Mutating a helical minibinder against a STAS/SEC14 domain protein

The target is a STAS/SEC14 domain-containing protein from Microscillaceae. Its site is built from helices and loops, with acidic side chains and exposed backbone around a hydrophobic patch.

Target sequence: MKNVLKDTQFNTYYFYEEAGLFLFDYKPSTETMSQAEYQTFIEELKDLTLEKKPRFIVDYSVHRMYIVDPEMQEWTVQQLAPAWIGFGLQKYCQILAKDLVSNLSGQQTVQEAHKIPNMFETKFFESMDHALGWFGISVDVDI

Starting binder, 66 residues: DEDAIEFARFFAFFKKYLEYLMKRLEEALKDGDDDKVERVLEQIVRLFKVFLKQYDAFIEKEKKKQ

Computed backbone of the complex, before any changes:
Amino acid sequence: MKNVLKDTQFNTYYFYEEAGLFLFDYKPSTETMSQAEYQTFIEELKDLTLEKKPRFIVDYSVHRMYIVDPEMQEWTVQQLAPAWIGFGLQKYCQILAKDLVSNLSGQQTVQEAHKIPNMFETKFFESMDHALGWFGISVDVDI
Amino acid sequence: DEDAIEFARFFAFFKKYLEYLMKRLEEALKDGDDDKVERVLEQIVRLFKVFLKQYDAFIEKEKKKQ
Repeated sequence: MKNVLKDTQFNTYYFYEEAGLFLFDYKPSTETMSQAEYQTFIEELKDLTLEKKPRFIVDYSVHRMYIVDPEMQEWTVQQLAPAWIGFGLQKYCQILAKDLVSNLSGQQTVQEAHKIPNMFETKFFESMDHALGWFGISVDVDI
Repeated sequence: DEDAIEFARFFAFFKKYLEYLMKRLEEALKDGDDDKVERVLEQIVRLFKVFLKQYDAFIEKEKKKQ
């Protein structure tokens, strides 16, 4: 049984309830994603995580092609970080994009979050196995 | 200087990605796909903005060493 919450043109969202793991991915179609579509995605992500209140979040950025500019980096953090702090998120990680510039813009976004006090723990990994090990959980993810 | 070497590596990647996006732009123009032209141009703008932020961060690190 697949734990898919929602599947859109740009993203798929998963929730593994017993582990408290929320996972979202990006698709290669994000290469032509507009800023408005990016903002819609972030608002949707916020709503779904507020509904599920996970312990752990994986940002699966391996296939992301969208470049997050500095204004959207700041905006993204202001949308997500207060909500995730508010429900007590324990750990967030990003699985790094293979596209090197998208990778950098994603890292710049997380760096903006560190300006907020009382942040949850954040890390970057190149693989899901390392992320699951860091969370201390055992889950068969469908990625 | 390790910071300068890291920035030079980033600049090489930036140049390579810009070349890729320029090809994507040329293809969209040839195809007459106005929507894709606009979306690729927006990515190019984002690329430059990310580059400028990385450059500013590099300069600030160099100032702190003095």

Every structure here is a model, and every verdict on binding comes from calculation rather than experiment.

The binder starts with two helices against the site. From helix 1, Phe10, Phe13 and Tyr17 meet the target's patch of Ile67, Leu100, Val101 and Leu104, while Tyr20 and Arg24 reach its Glu31. Helix 2 runs from the target's Thr32 and Glu37, along its loop from Met65 to Asp69, to its Gln108 and Glu112. Mutations are always in the binder, and each mutant is made from and compared with the best design so far, the baseline.

The first mutant changes arginine 39 to asparagine. On helix 2, the arginine lies against target Thr32, hydrogen-bonds to its backbone and forms a salt bridge with target Glu37. Predicted binding is far weaker, and the binder can no longer be placed reliably. A short, neutral amide probably lacks the reach and charge for this acidic corner.

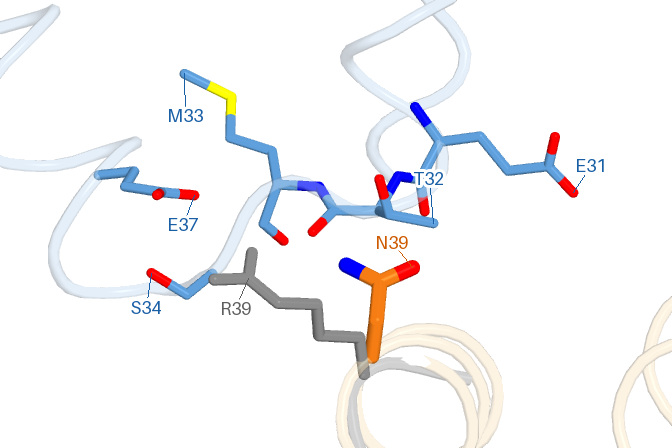
Arginine 39 to asparagine, overlaid on the baseline pose near target Thr32 and Glu37, with the old side chain gray, the new one orange and target residues blue. These views use one predicted model apiece and draw its polar contacts as dashes; only those that persist from model to model count as bonds in the text.

On helix 1, arginine 24 to asparagine replaces a salt-bridge partner of target Glu31. This mutant is inferior by the score. Asn24 only grazes Glu31, and although binder Arg46 gains a hydrogen bond to the backbone of target Ile67, the lost charge attraction seems to count for more.

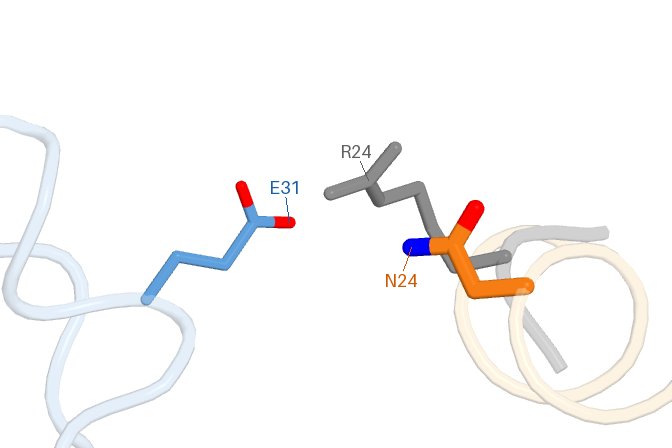
Arginine 24 to asparagine, beside target Glu31.

Tyrosine 20 to glutamine comes together with valine 50 to histidine. The tyrosine rests on target Glu31 and hydrogen-bonds to it, and the valine, on helix 2, sits against target Ile67 and Leu104. Predicted affinity is much lower, with no dependable pose. A larger, polar histidine may fit the hydrophobic patch badly, but either mutation could be responsible.

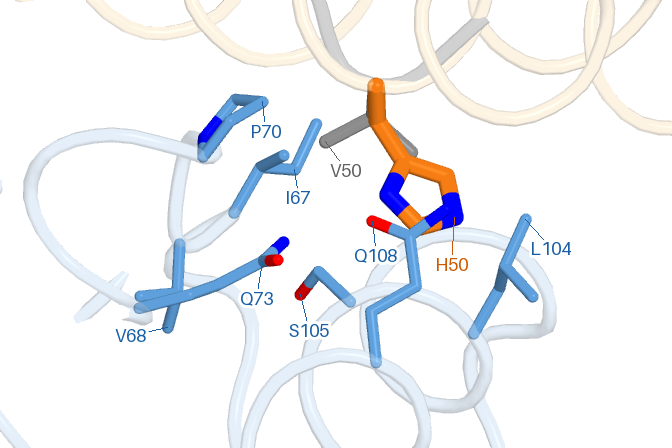
Valine 50 to histidine, overlaid on the baseline pose among target Ile67, Leu104 and Gln108.

Another pair is phenylalanine 13 to isoleucine and aspartate 35 to lysine. The ring touches target Leu100, while the aspartate, on helix 2, has no lasting contact with the target. The mutant is expected to be a stronger binder, and both mutations enter the baseline. Ile13 lies against target Val101, Lys35 finds no steady partner, and binder Arg39 loses its salt bridge to target Glu37. The gain could reflect a better hydrophobic fit or a more positive binder facing an acidic site; the two cannot be separated here.

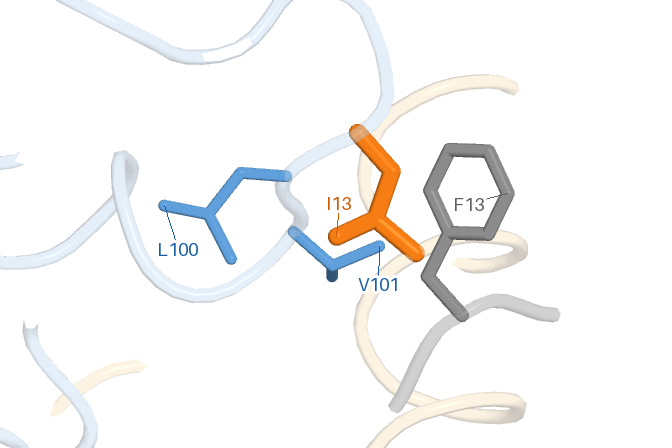
Phenylalanine 13 to isoleucine, with target Leu100 and Val101.

Next, tyrosine 17 to histidine is combined with glutamine 43 to tryptophan. In this baseline the tyrosine contacts target Val101 and Ser102. The glutamine, on helix 2, lies on target Ile67 and hydrogen-bonds to the loop backbone at Met65 and Ile67. The pair is predicted to be very harmful, leaving no convincing complex. A bulky indole is unlikely to reproduce the amide's backbone bonds, though the histidine may contribute too.

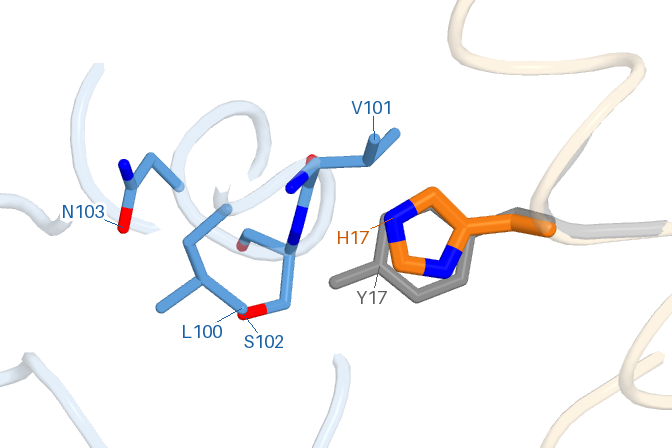
Tyrosine 17 to histidine, overlaid on the baseline pose near target Val101 and Ser102.

Further along helix 2, glutamine 54 to threonine alters a residue that hydrogen-bonds to target Gln108. Predicted binding is stronger, so this becomes the baseline. Thr54 keeps that bond, binder Arg39 regains its bridge to target Glu37, and binder Gln43 adds a bond to the backbone of target Glu31. Meanwhile binder Lys49 leaves target Pro70, and the backbone of binder Val50 loses its bond to Gln108. Perhaps the shorter side chain lets the whole helix seat better.

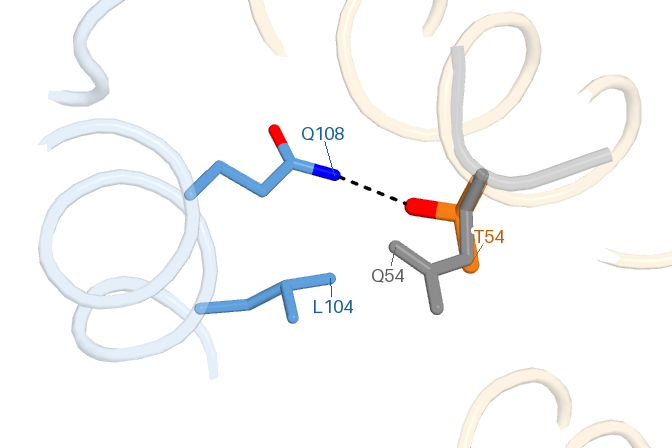
Glutamine 54 to threonine, with target Leu104 and Gln108.

Arginine 39 to glutamate acts on a side chain that now touches target Thr32 and Ser34, bonds to the Thr32 backbone and pairs with Glu37. The mutant is far inferior by the score and has no trustworthy pose. The likely trouble is a carboxylate facing the negative charge of Glu37.

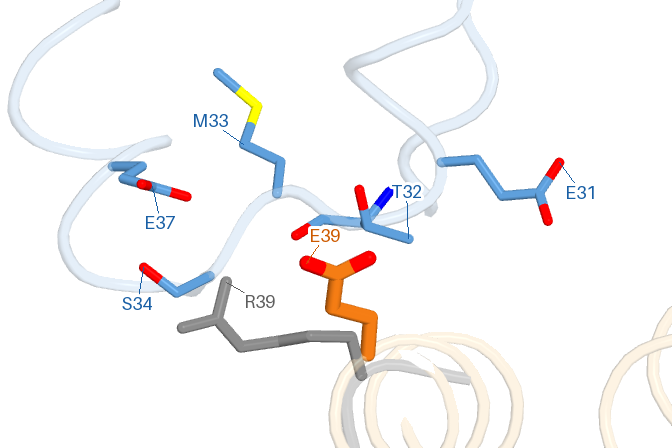
Arginine 39 to glutamate, overlaid on the baseline pose near target Thr32, Ser34 and Glu37.

A helical turn away, lysine 36 to glutamine changes a residue that merely brushes target Thr32. Predicted affinity is lower. Gln36 is just as peripheral, and binder Arg46 even gains a bond to the backbone of target Met33, so the contacts do not explain the drop. Losing a positive charge near an acidic surface is one possibility.

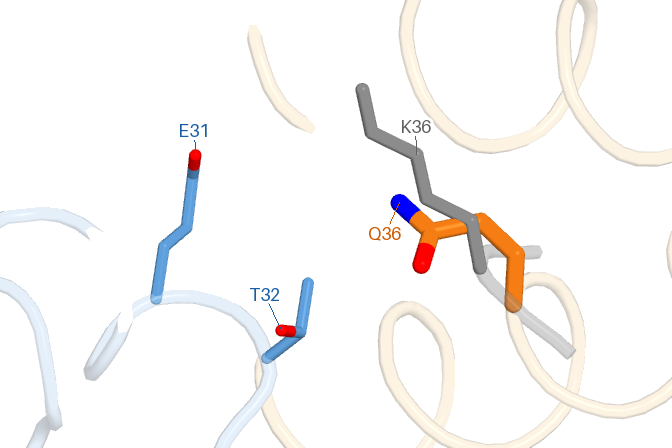
Lysine 36 to glutamine, near target Glu31 and Thr32.

In the middle of helix 2 comes arginine 46 to tyrosine. The arginine stretches over target Tyr66, Ile67 and Asp69 and hydrogen-bonds to the Ile67 backbone. This is expected to be a much weaker binder, and its placement is uncertain. A rigid, neutral ring presumably cannot follow the loop or complement Asp69 as a flexible cation can.

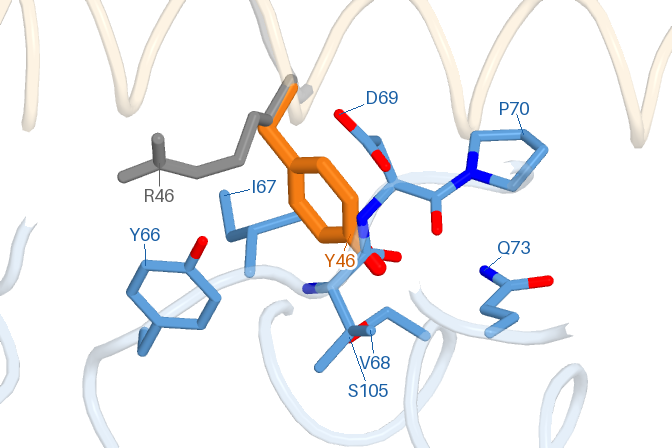
Arginine 46 to tyrosine, overlaid on the baseline pose by target Tyr66, Ile67 and Asp69.

Glutamine 43 to asparagine and arginine 46 to leucine are then made together. The glutamine bonds to the target backbone at Glu31, Met65 and Ile67, and the arginine covers target Tyr66, Ile67 and Asp69. Predicted binding is far weaker, without a reliable pose to inspect. Shortening one side chain and stripping the other of its polar tip may undo the hold on the backbone, but their shares are unknown.

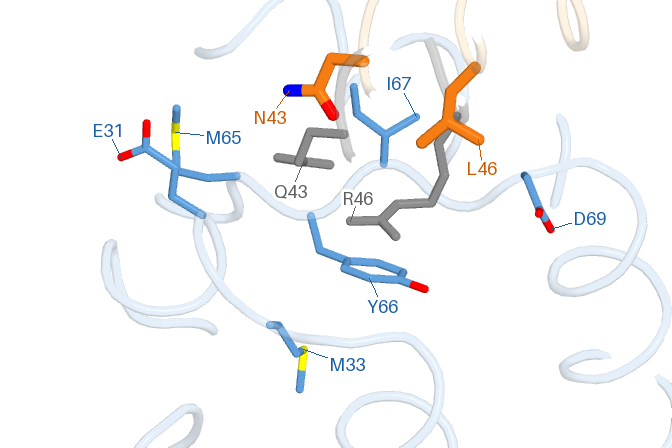
Arginine 46 to leucine and glutamine 43 to asparagine, with target Glu31, Met65, Ile67 and Asp69.

Back on helix 1, tyrosine 17 to asparagine removes a ring that currently rests on target Ile67 and Val101 and bonds to the Met65 backbone. The mutation is predicted to be harmless but brings no clear gain, and the baseline stays. Asn17 bonds to the target backbone at Asp99 and Val101 and touches Leu100 and Val101. Binder Lys16 picks up a salt bridge to target Asp99, and binder Ile13 shifts from target Val101 to Leu104. The new contacts apparently make up for the old.

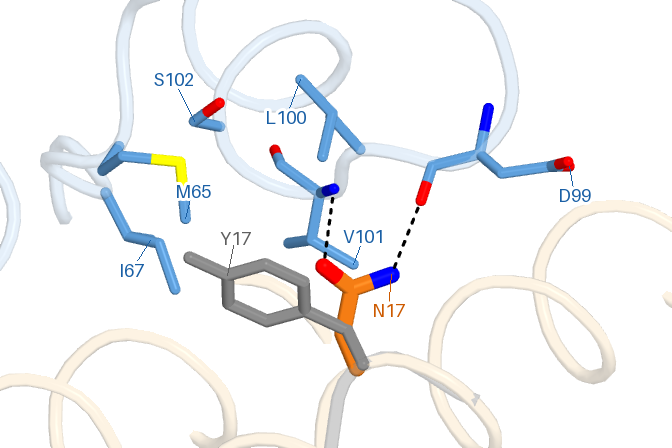
Tyrosine 17 to asparagine, among target Met65, Ile67, Asp99 and Val101.

Tyrosine 17 to lysine replaces the same ring, with the same contacts to target Met65, Ile67 and Val101. Predicted affinity is higher, and the lysine is carried forward. It lies along target Val101 and Asp99 and forms a salt bridge with the latter. Binder Arg46 gains a backbone bond to target Met33 and binder Val50 meets target Ile67, while binder Ile13 and Tyr20 lose touch with target Val101 and Met65, respectively. Lysine plausibly suits this border of the patch because its stem covers hydrophobic surface while its amine reaches an acid.

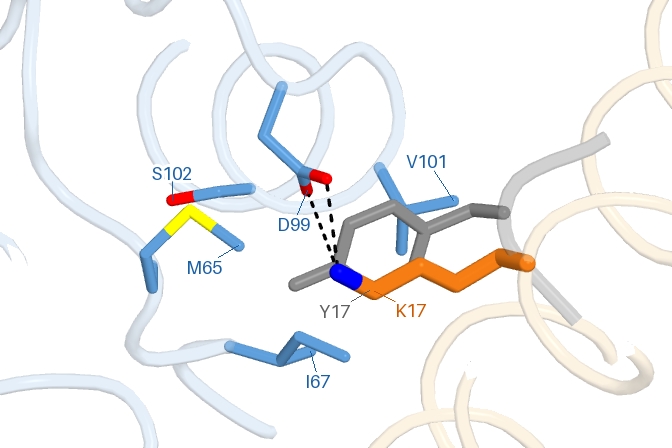
Tyrosine 17 to lysine, among target Met65, Ile67, Asp99 and Val101.

Phenylalanine 10 to leucine trims a helix 1 side chain that leans on target Leu104. Predicted binding is essentially unchanged, and Phe10 is retained. Leu10 makes no persistent contact with the target, which suggests that the ring's contact contributes little.

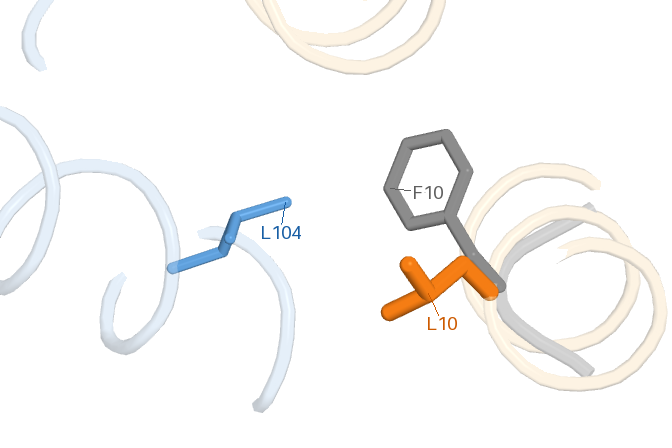
Phenylalanine 10 to leucine, beside target Leu104.

With arginine 24 to lysine, the residue changed is again the salt-bridge partner of target Glu31. The two designs are about level by the score, and the baseline keeps arginine. Lys24 hardly reaches Glu31, much like the earlier asparagine. Since only the neutral replacement costs anything, a nearby positive charge may matter more than a close salt bridge.

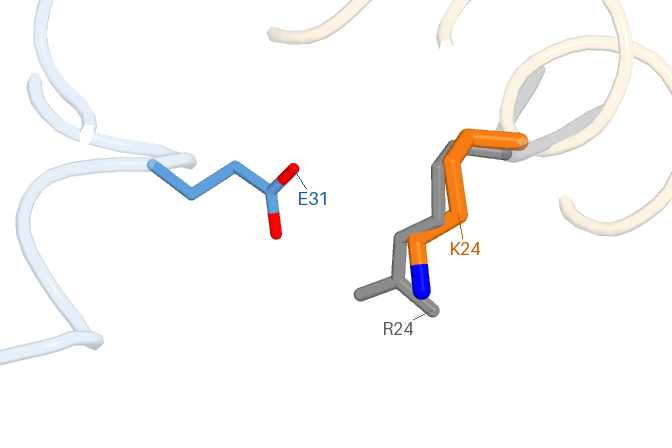
Arginine 24 to lysine, beside target Glu31.

The next mutation is arginine 46 to glutamate. The arginine now bonds to the target backbone at Met33 and Ile67 as it lies over Tyr66, Ile67 and Asp69. Predicted affinity is much lower. Glu46 still touches Ile67 and Asp69, but loses the backbone bonds and brings its negative charge close to Asp69. Binder Arg39 and Gln43 also lose their links to target Glu37 and Met65, respectively. Repulsion and the missing hydrogen-bond donor probably act together.

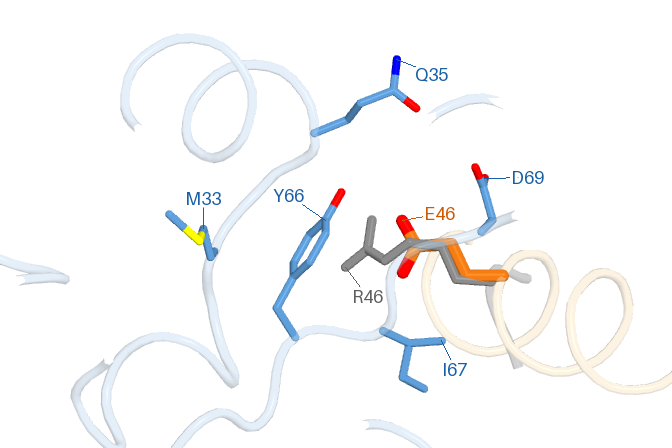
Arginine 46 to glutamate, with target Met33, Tyr66, Ile67 and Asp69.

Isoleucine 13 to methionine arrives with glutamine 43 to glutamate. The isoleucine touches target Leu100, and the glutamine bonds to the target backbone at Glu31, Met65 and Ile67. The result is expected to be a weaker binder. Met13 reaches both Leu100 and Val101 on the target, whereas Glu43 only skims the glutamine's partners. That points to position 43, since a carboxylate cannot donate hydrogen bonds to backbone carbonyls, although neither mutation is tested alone.

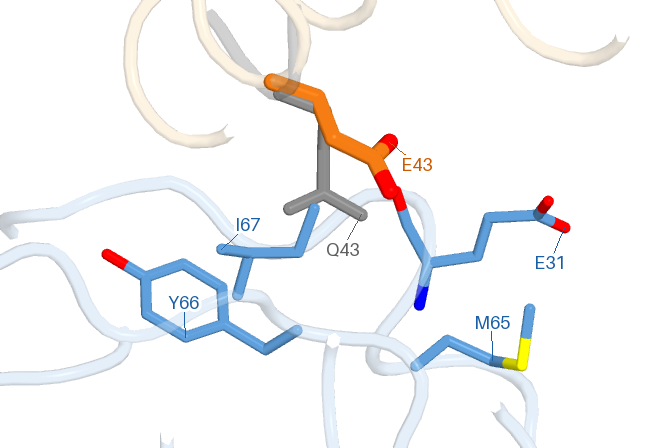
Glutamine 43 to glutamate, with target Glu31, Met65 and Ile67.

Glutamine 43 to leucine is paired with valine 50 to alanine. The glutamine makes the same backbone bonds, and the valine contacts target Ile67 and Leu104. Together they are predicted to be severely harmful. Leu43 rests on target Glu31 and Ile67 without hydrogen bonding, and Ala50 scarcely meets the surface. Lost polar bonds and thinner hydrophobic contact may both contribute.

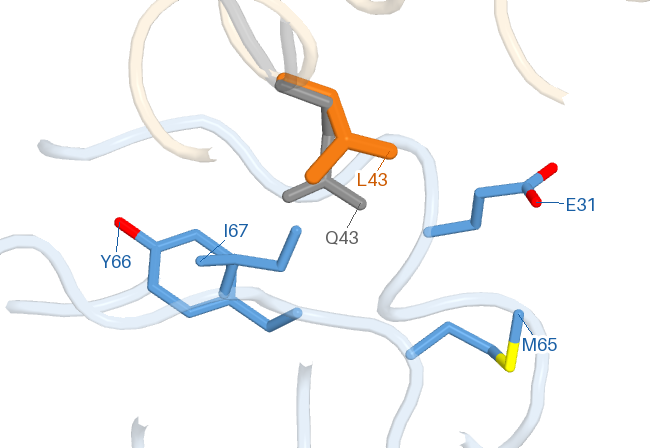
Glutamine 43 to leucine, with target Glu31, Met65 and Ile67.

Leucine 47 to proline changes a helix 2 residue that sits on target Val101. By the score, the mutant is greatly inferior. Pro47 touches target Ile67 instead, and contacts shift along both helices: binder Lys17 no longer lies against target Asp99, nor binder Arg39 against target Ser34. Proline has no backbone amide hydrogen and probably distorts the helix, besides removing the leucine's reach.

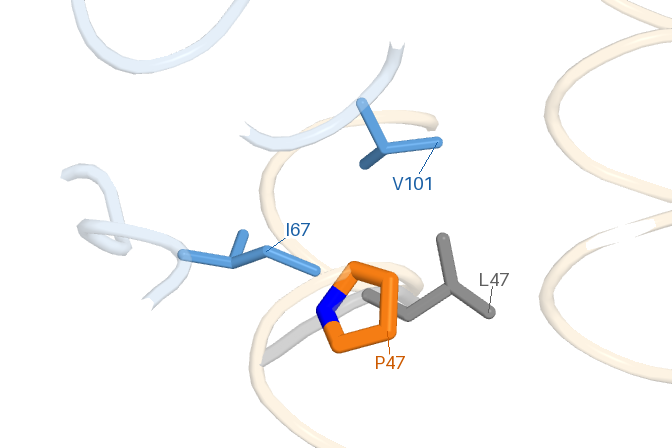
Leucine 47 to proline, with target Ile67 and Val101.

Arginine 39 to lysine revisits the side chain that engages target Thr32, Ser34 and Glu37. Predicted affinity is about the same, and the baseline is kept. Lys39 gives up Ser34 but preserves the Thr32 contact, the backbone bond and the Glu37 salt bridge. Set beside asparagine and glutamate, this suggests that the position needs a long, positive side chain, and that either kind will serve.

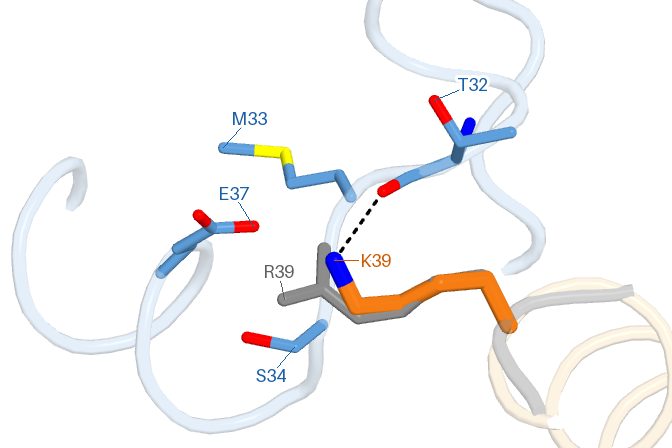
Arginine 39 to lysine, with target Thr32, Ser34 and Glu37.

The best design overall carries phenylalanine 13 to isoleucine, tyrosine 17 to lysine, aspartate 35 to lysine and glutamine 54 to threonine. Its predicted binding is far stronger than that of the starting design, and its interface is modelled with confidence.

Final binder: DEDAIEFARFFAIFKKKLEYLMKRLEEALKDGDDKKVERVLEQIVRLFKVFLKTYDAFIEKEKKKQ

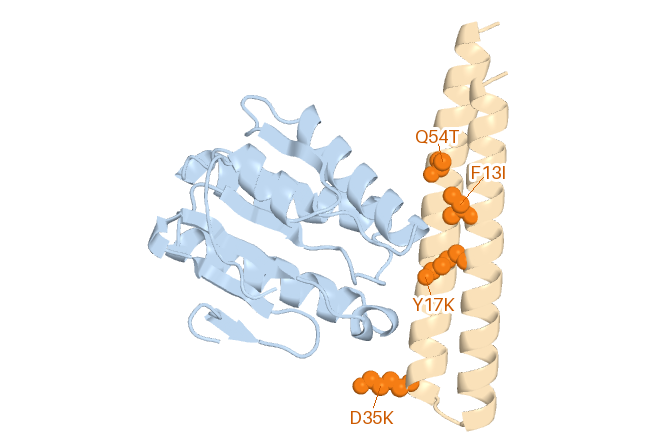
The whole final complex, with the target pale blue, the binder pale orange and side chains that differ from the start as orange spheres.

For this target, the predictions favor a binder anchored through helix 2. They call for arginine or lysine at 39, facing target Thr32 and Glu37, and arginine at 46, bonding to the target backbone beside Asp69. Glutamine at 43 looks well suited to the exposed backbone and valine at 50 to the hydrophobic patch, though both are changed only in double mutants, as is Tyr20. Leucine at 47 covers target Val101, and a compact threonine at 54 is preferred to glutamine opposite target Gln108.

On helix 1, the predictions favor lysine at 17 for target Asp99 and a positive residue at 24 near target Glu31, with a hydrophobic side chain retained at 13 and some latitude at 10. They argue against acids or neutral replacements at 39 and 46, giving up positive charge at 24 or 36, losing the long hydrogen-bond donor at 43, and putting proline in the middle of helix 2.